Researcher: A phenylalanine on one of the target's helices lies against our nanobody's CDR3 loop. The target is a phage tail assembly protein from Roseovarius sp. HI0049.

Target sequence: MTKLKLEVPISHGGRTIRAVRIRRIPNRYIPKLCRAAEGDAFGFAEVAVALMTRLPEEVVGEFDAADFKRLALMLDRAIPKKLTTR

Starting nanobody: QVQLQESGGGLVQAGGSLRLSCAASGTTISTYWMGWYRQAPGKERELVASIVTSRLTVYADSVKGRFTISRDNAKNTVYLQMNSLKPEDTAVYYCAVADLRLRRGSGGEYYWGQGTQVTVSS

The two are predicted to dock like this:
Amino acid sequence: MTKLKLEVPISHGGRTIRAVRIRRIPNRYIPKLCRAAEGDAFGFAEVAVALMTRLPEEVVGEFDAADFKRLALMLDRAIPKKLTTR
Amino acid sequence: QVQLQESGGGLVQAGGSLRLSCAASGTTISTYWMGWYRQAPGKERELVASIVTSRLTVYADSVKGRFTISRDNAKNTVYLQMNSLKPEDTAVYYCAVADLRLRRGSGGEYYWGQGTQVTVSS
Repeated sequence: MTKLKLEVPISHGGRTIRAVRIRRIPNRYIPKLCRAAEGDAFGFAEVAVALMTRLPEEVVGEFDAADFKRLALMLDRAIPKKLTTR
Repeated sequence: QVQLQESGGGLVQAGGSLRLSCAASGTTISTYWMGWYRQAPGKERELVASIVTSRLTVYADSVKGRFTISRDNAKNTVYLQMNSLKPEDTAVYYCAVADLRLRRGSGGEYYWGQGTQVTVSS
């Protein structure tokens, strides 16, 4: 389990988030990943980062751009090795 | 700056095959979303196939089982293998890439090729 310190802490629910944990995305979310992948590329990235960090999508939307970029670079390792497309 | 160069289009009889190529320069595409779109006369541009990550591909329902998208990272090139072509596949095919590390409006934009014509005769 990898932990990533945010360059820019964010607030959510009265708490300050200073770091996030990087986790593999469970297989039960494959349908959600596939639906997001059918949409627009940038929307997919936000859904995938939210699932990888176990944070709500609106929280992921508040990350500093540099922090989001660092998280997005980790997506290949978090996504199940082979996904079935529709 | 990212530049995309499509090739491999042309005229083919129905039932035939074509392979489109999209060579990228100005960046390494291994971390990018990559896709093929097509636009027929009088229609809106539509997604045909995409490689969303190294682990996920998506196809339009109309091409499933007939088209295969692939990527060669060593050549910085993406391919679209088109088999069992039908007249309704006639369109200009565009290669597109997006850097998933960026958000739309915050530096995240699609980059497009100039397009390559595919014409399928009956």

Modeller: That is target Phe42, numbering each chain sequentially rather than by an antibody scheme. The structures and binding effects we discuss are all predicted, not measured.

Researcher: Binder Arg101 rests against target Lys69, Ala72 and Leu73, close to the lysine's like charge. Is R101Y bad news for binding?

Modeller: No, the prediction is neutral, so the parent sequence, our best so far, stays. Tyrosine keeps those contacts without the charge, which suggests the repulsion costs little.

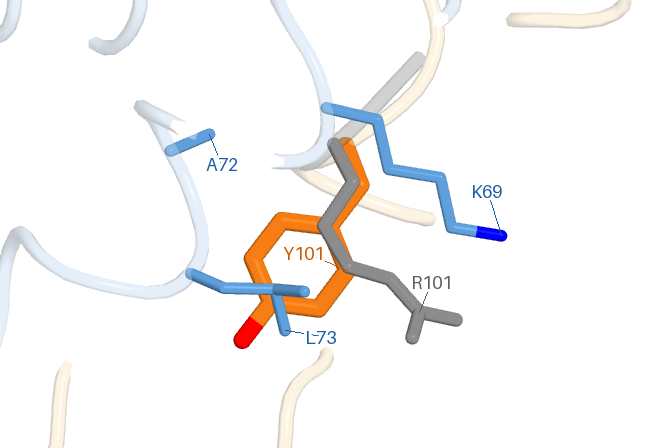
R101Y beside target Lys69, Ala72 and Leu73, with the old side chain gray, the new one orange and target residues blue. The close-ups each come from a single predicted structure, whose polar contacts are dashed; the text follows the consensus of the predictions, so the two can differ.

Researcher: Binder Thr57 in CDR2 grazes target Thr85, while Gly105 in CDR3 has no stable contact. T57L with G105S would impair recognition. True?

Modeller: Not true; predicted recognition improves, and both enter the parent sequence. Leu57 forms a backbone-to-backbone hydrogen bond with target Leu83, while Ser105 finds no steady partner. Binder Tyr110 also gains a hydrogen bond to target Asp40. The backbone pairing may help, but neither substitution is tested alone.

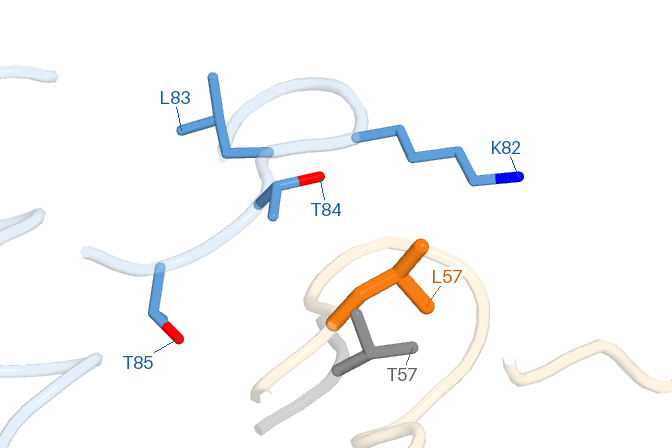
T57L beside target Lys82, Leu83, Thr84 and Thr85.

Researcher: Binder Leu56 nestles against target Leu33, Phe44 and Leu83. How would binding shift with L56P?

Modeller: It would probably not shift, and the parent sequence stands. Proline only brushes target Leu83 and Thr84, and binder Ser54 loses its hydrogen bonds to target Asp76. Binder Leu57 picks up target Ala37 and Phe44, however, which may compensate.

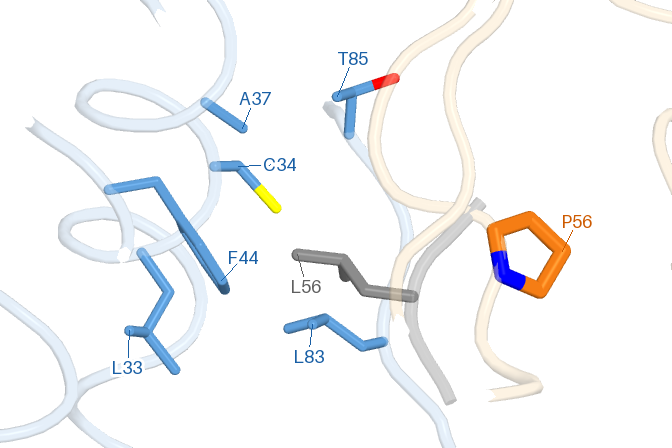
L56P among target Leu33, Ala37, Phe44 and Leu83.

Researcher: Binder Arg104 forms a salt bridge with target Asp40 and leans on Phe42. If the parent sequence acquires R104F, plus R101F beside target Lys69, which way would binding move?

Modeller: Downward, the predictions say, so neither is kept. Phe104 lies instead against target Gly61, Phe63, Ala65 and Phe68, and Phe101 retains only Lys69. Losing the salt bridge plausibly outweighs the new hydrophobic contact, though either substitution could contribute.

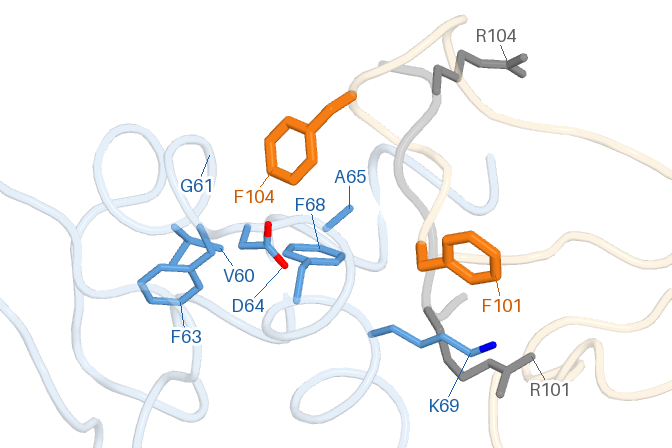
R104F and R101F near target Phe63, Phe68 and Lys69, with the old binder laid onto the new pose.

Researcher: R104H changes that same bridging arginine, and G108V replaces a binder glycine that skims target Phe42. Would the pair hurt how the nanobody sticks?

Modeller: Yes, it's predicted to hurt badly, and the candidate is dropped. No reliable pose emerges, so contacts cannot explain the result.

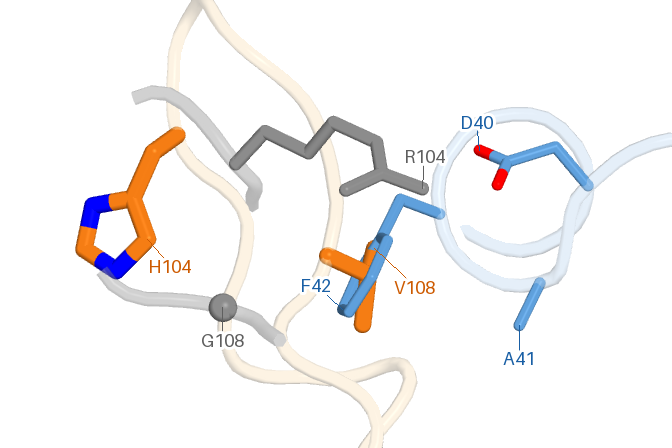
R104H and G108V near target Asp40, Ala41 and Phe42, with the candidate laid onto the earlier design's pose.

Researcher: Binder Val58 touches target Thr85. Does V58L disrupt association?

Modeller: No, modelled association is about the same, and valine stays. Leucine contacts target Cys34, Ala37 and Glu38 instead, apparently an even trade.

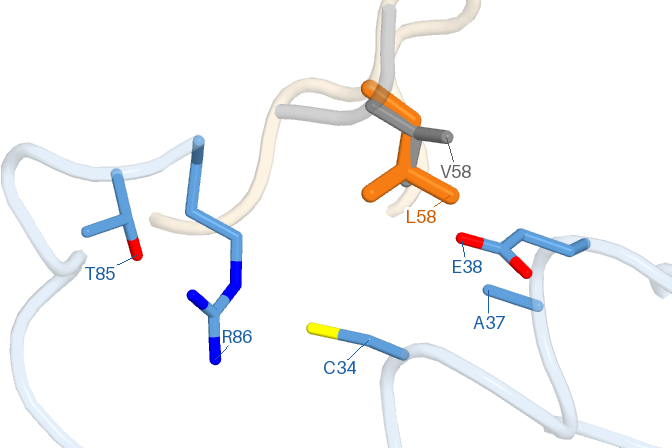
V58L with target Cys34, Ala37, Glu38 and Thr85.

Researcher: Binder Tyr110 covers target Ala41 and Phe42, hydrogen-bonding to Asp40 and the Ala41 backbone. Is Y110F bad news when combined with R101L, beside target Lys69?

Modeller: Yes, predicted binding suffers, so the parent sequence stands. Leu101 keeps the arginine's neighbours, but Phe110 loses the hydrogen bonds and touches only target Ala41. The missing hydroxyl is the likelier cause, although the pair doesn't isolate it.

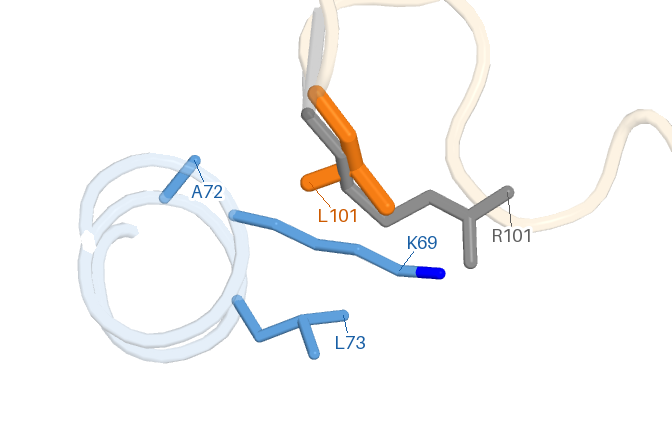
R101L beside target Lys69, Ala72 and Leu73.

Researcher: Binder Arg103 lies along target Glu46 and Phe68 and hydrogen-bonds to the backbone of Val60, Gly61 and Phe63. R103Y, with R101Q at the target Lys69 contact, would impair recognition. True?

Modeller: True, recognition is computed to be impaired, and neither carries forward. Tyr103 merely grazes target Phe42, while Gln101 touches target Ala65 and Lys69. Arginine can donate hydrogen bonds to several backbone carbonyls at once, a role tyrosine probably cannot fill.

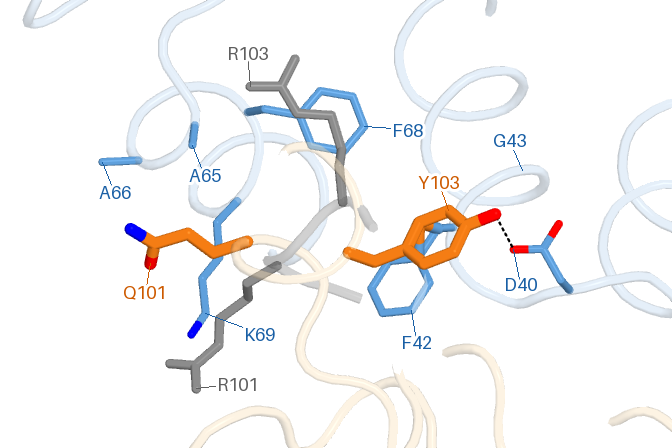
R103Y and R101Q near target Phe42, Ala65, Phe68 and Lys69.

Researcher: Binder Val52 sits against target Phe44. How would binding shift with V52Y plus R104S, which replaces the partner of target Asp40?

Modeller: It would likely weaken, so the parent sequence stays. Tyr52 keeps target Phe44 and adds Ile79, but Ser104 has no salt bridge and hardly reaches target Phe42. Binder Ser54 also loses its bonds to target Asp76. Either polar loss could be responsible.

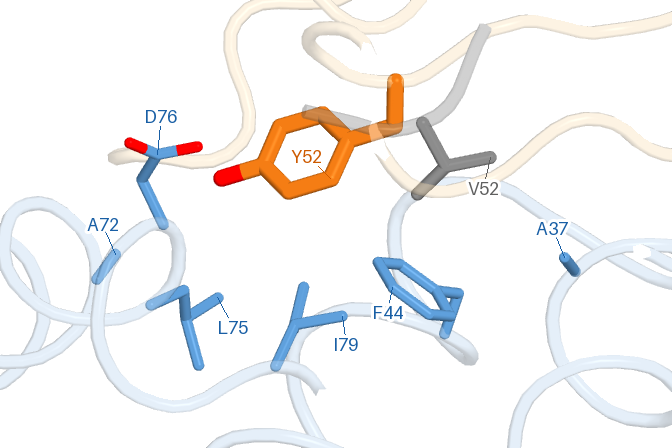
V52Y near target Phe44, Asp76 and Ile79.

Researcher: Binder Leu100 contacts target Ala41, Phe44 and Ala45, and binder Leu56 still meets target Leu33, Phe44 and Leu83. Supposing L56V and L100I come in together, where would binding move?

Modeller: Upward, in the predictions, and both join the parent sequence. Ile100 holds target Ala41 and Ala45. Val56 only skims target Leu83 and Thr84, while binder Leu57 takes up target Ala37 and Phe44. A similar rearrangement accompanies the neutral L56P, hinting that isoleucine's shape helps, but the credit can't be separated.

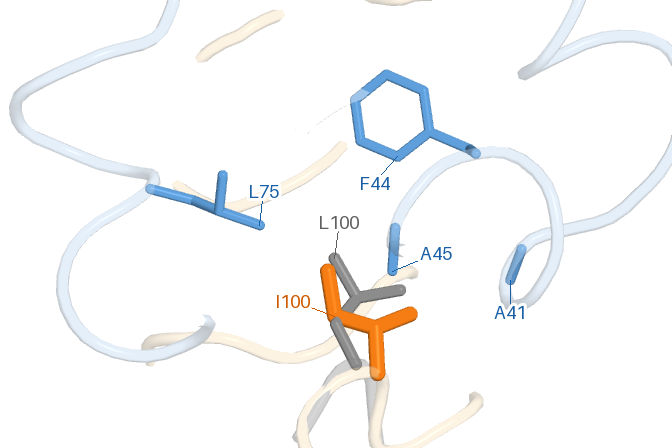
L100I among target Ala41, Phe44, Ala45 and Leu75.

Researcher: Binder Ile100 now rests on those alanines, and binder Tyr110 covers target Ala41 and Phe42, bonding to the Ala41 backbone. Would I100L with Y110P hurt?

Modeller: Yes, the predicted damage is large, and both are discarded. Leu100 makes only glancing contacts, and Pro110 keeps just target Phe42. Since leucine serves at position 100 in earlier parents, I suspect the proline, which has neither an aromatic ring nor a hydrogen-bond donor.

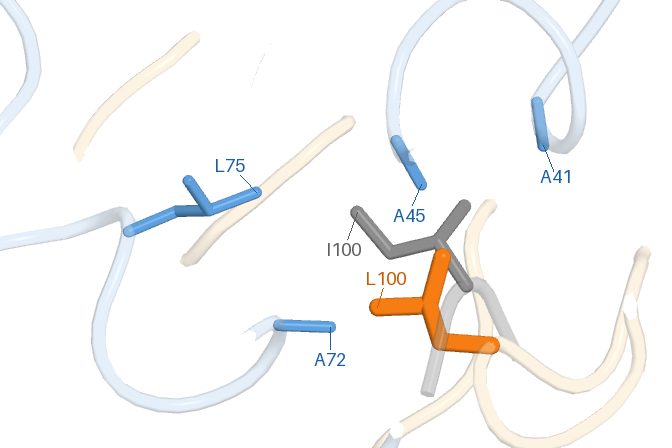
I100L among target Ala41, Ala45, Ala72 and Leu75.

Researcher: Binder Trp33 in CDR1 touches target Ala41. Does W33Y disrupt association?

Modeller: No, association is predicted to improve, and Tyr33 enters the parent sequence. It touches the same alanine, so the local contacts don't explain the gain. The smaller ring may let CDR2 settle differently: binder Arg55 gains a backbone pairing with target Leu83, and binder Val56 now rests on that leucine.

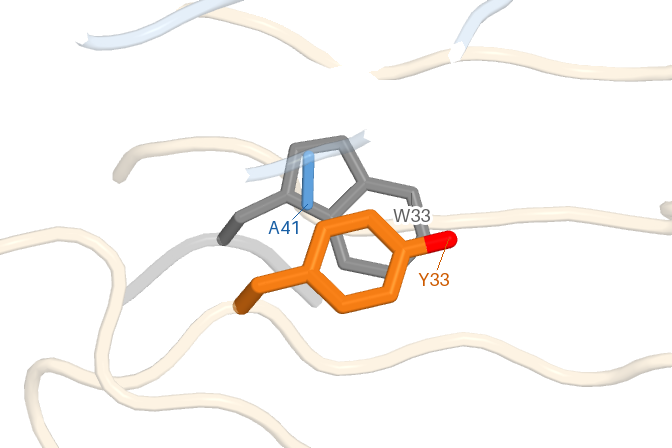
W33Y beside target Ala41.

Researcher: Binder Arg101 still neighbours target Lys69, and binder Arg103 still bonds to the target backbone around Gly61. Is R101E with R103F bad news?

Modeller: Yes, predicted binding suffers greatly, and the parent sequence stays. Glu101 does form a salt bridge with target Lys69, but Phe103 trades the backbone bonds for contact with target Phe42, and binder Arg104 loses target Asp40 and Phe42. The new charge pair apparently cannot repay that disturbance.

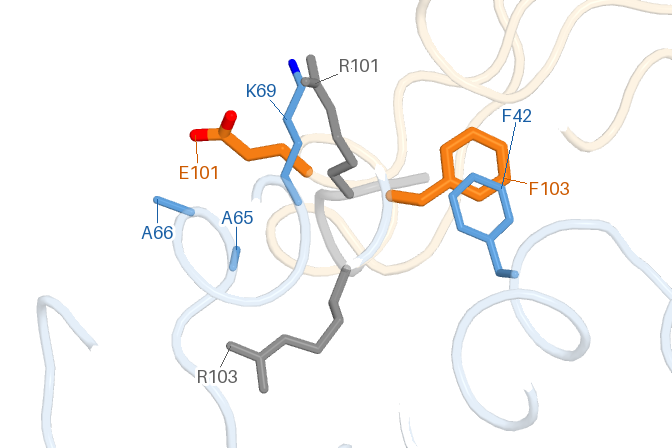
R103F and R101E near target Phe42 and Lys69, with the old binder laid onto the new pose.

Researcher: Binder Leu57 pairs its backbone with target Leu83 and Thr85 and touches Thr84. L57P would impair recognition. True?

Modeller: True, and severely in the predictions, so leucine stays. Pro57 scarcely meets target Leu83, and the backbone pairing disappears both there and at binder Arg55. Proline lacks an amide hydrogen and restricts the backbone, which probably breaks this strand-like arrangement.

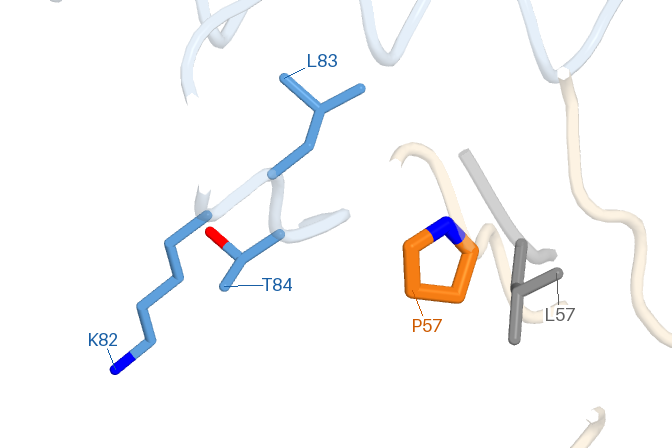
L57P beside target Lys82, Leu83 and Thr84.

Researcher: Binder Tyr110 currently engages target Asp40, Ala41 and Phe42, and binder Arg101 meets target Lys69, Ala72 and Leu73. How would binding shift with R101Y and Y110H?

Modeller: It is expected to weaken sharply, so neither is kept. Tyr101 retains target Ala72 and Leu73, while His110 keeps only target Phe42, without hydrogen bonds. R101Y alone is neutral in the starting sequence, which points to histidine, perhaps too short to reach the tyrosine's partners.

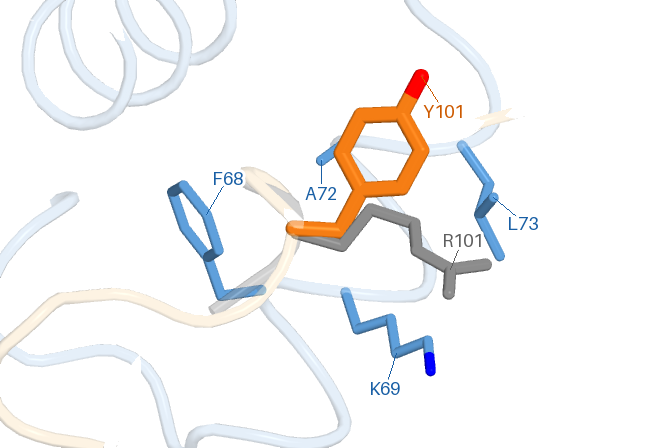
R101Y beside target Phe68, Lys69, Ala72 and Leu73.

Researcher: Binder Ile100 fits against target Ala41, Phe42 and Ala45. If the parent sequence acquires I100W, which direction would binding move?

Modeller: Steeply downward, by the predictions, so isoleucine stays. Tryptophan keeps the alanines and reaches target Ala72 and Leu75 but loses Phe42, while binder Tyr110 loses its packing against target Ala41. The bulky ring probably crowds the site.

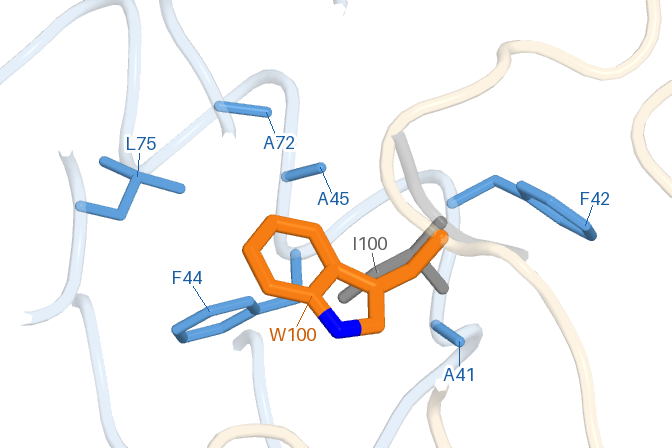
I100W among target Ala41, Phe42, Ala45, Ala72 and Leu75.

Researcher: Which candidate is best overall?

Modeller: The one carrying W33Y, L56V, T57L, L100I and G105S. It is predicted to bind far better than the start, with a confidently modelled interface.

Final nanobody: QVQLQESGGGLVQAGGSLRLSCAASGTTISTYYMGWYRQAPGKERELVASIVTSRVLVYADSVKGRFTISRDNAKNTVYLQMNSLKPEDTAVYYCAVADIRLRRSSGGEYYWGQGTQVTVSS

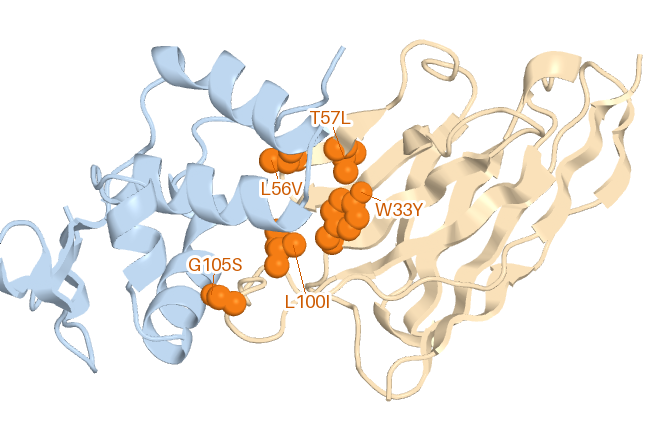
The whole final complex, with the target pale blue, the binder pale orange and side chains that differ from the start as orange spheres.

Researcher: So what does this target want from a binder?

Modeller: Around target Asp40, Ala41 and Phe42, the predictions favor a compact aliphatic side chain such as isoleucine at binder position 100, a salt-bridging arginine at 104 and a hydrogen-bonding tyrosine at 110, with tyrosine over tryptophan at 33. They also favor binder Arg103 for the target backbone near Gly61. The evidence for 103, 104 and 110 comes from paired substitutions, so it is less direct.

In CDR2, they favor a backbone able to pair with target Leu83 and Thr85. Binder positions 56, 58 and 101 each tolerate the lone substitution tried. What the predictions argue against is proline at 57, tryptophan at 100, and giving up CDR3's hydrogen bonds or salt bridge for extra hydrophobic contact.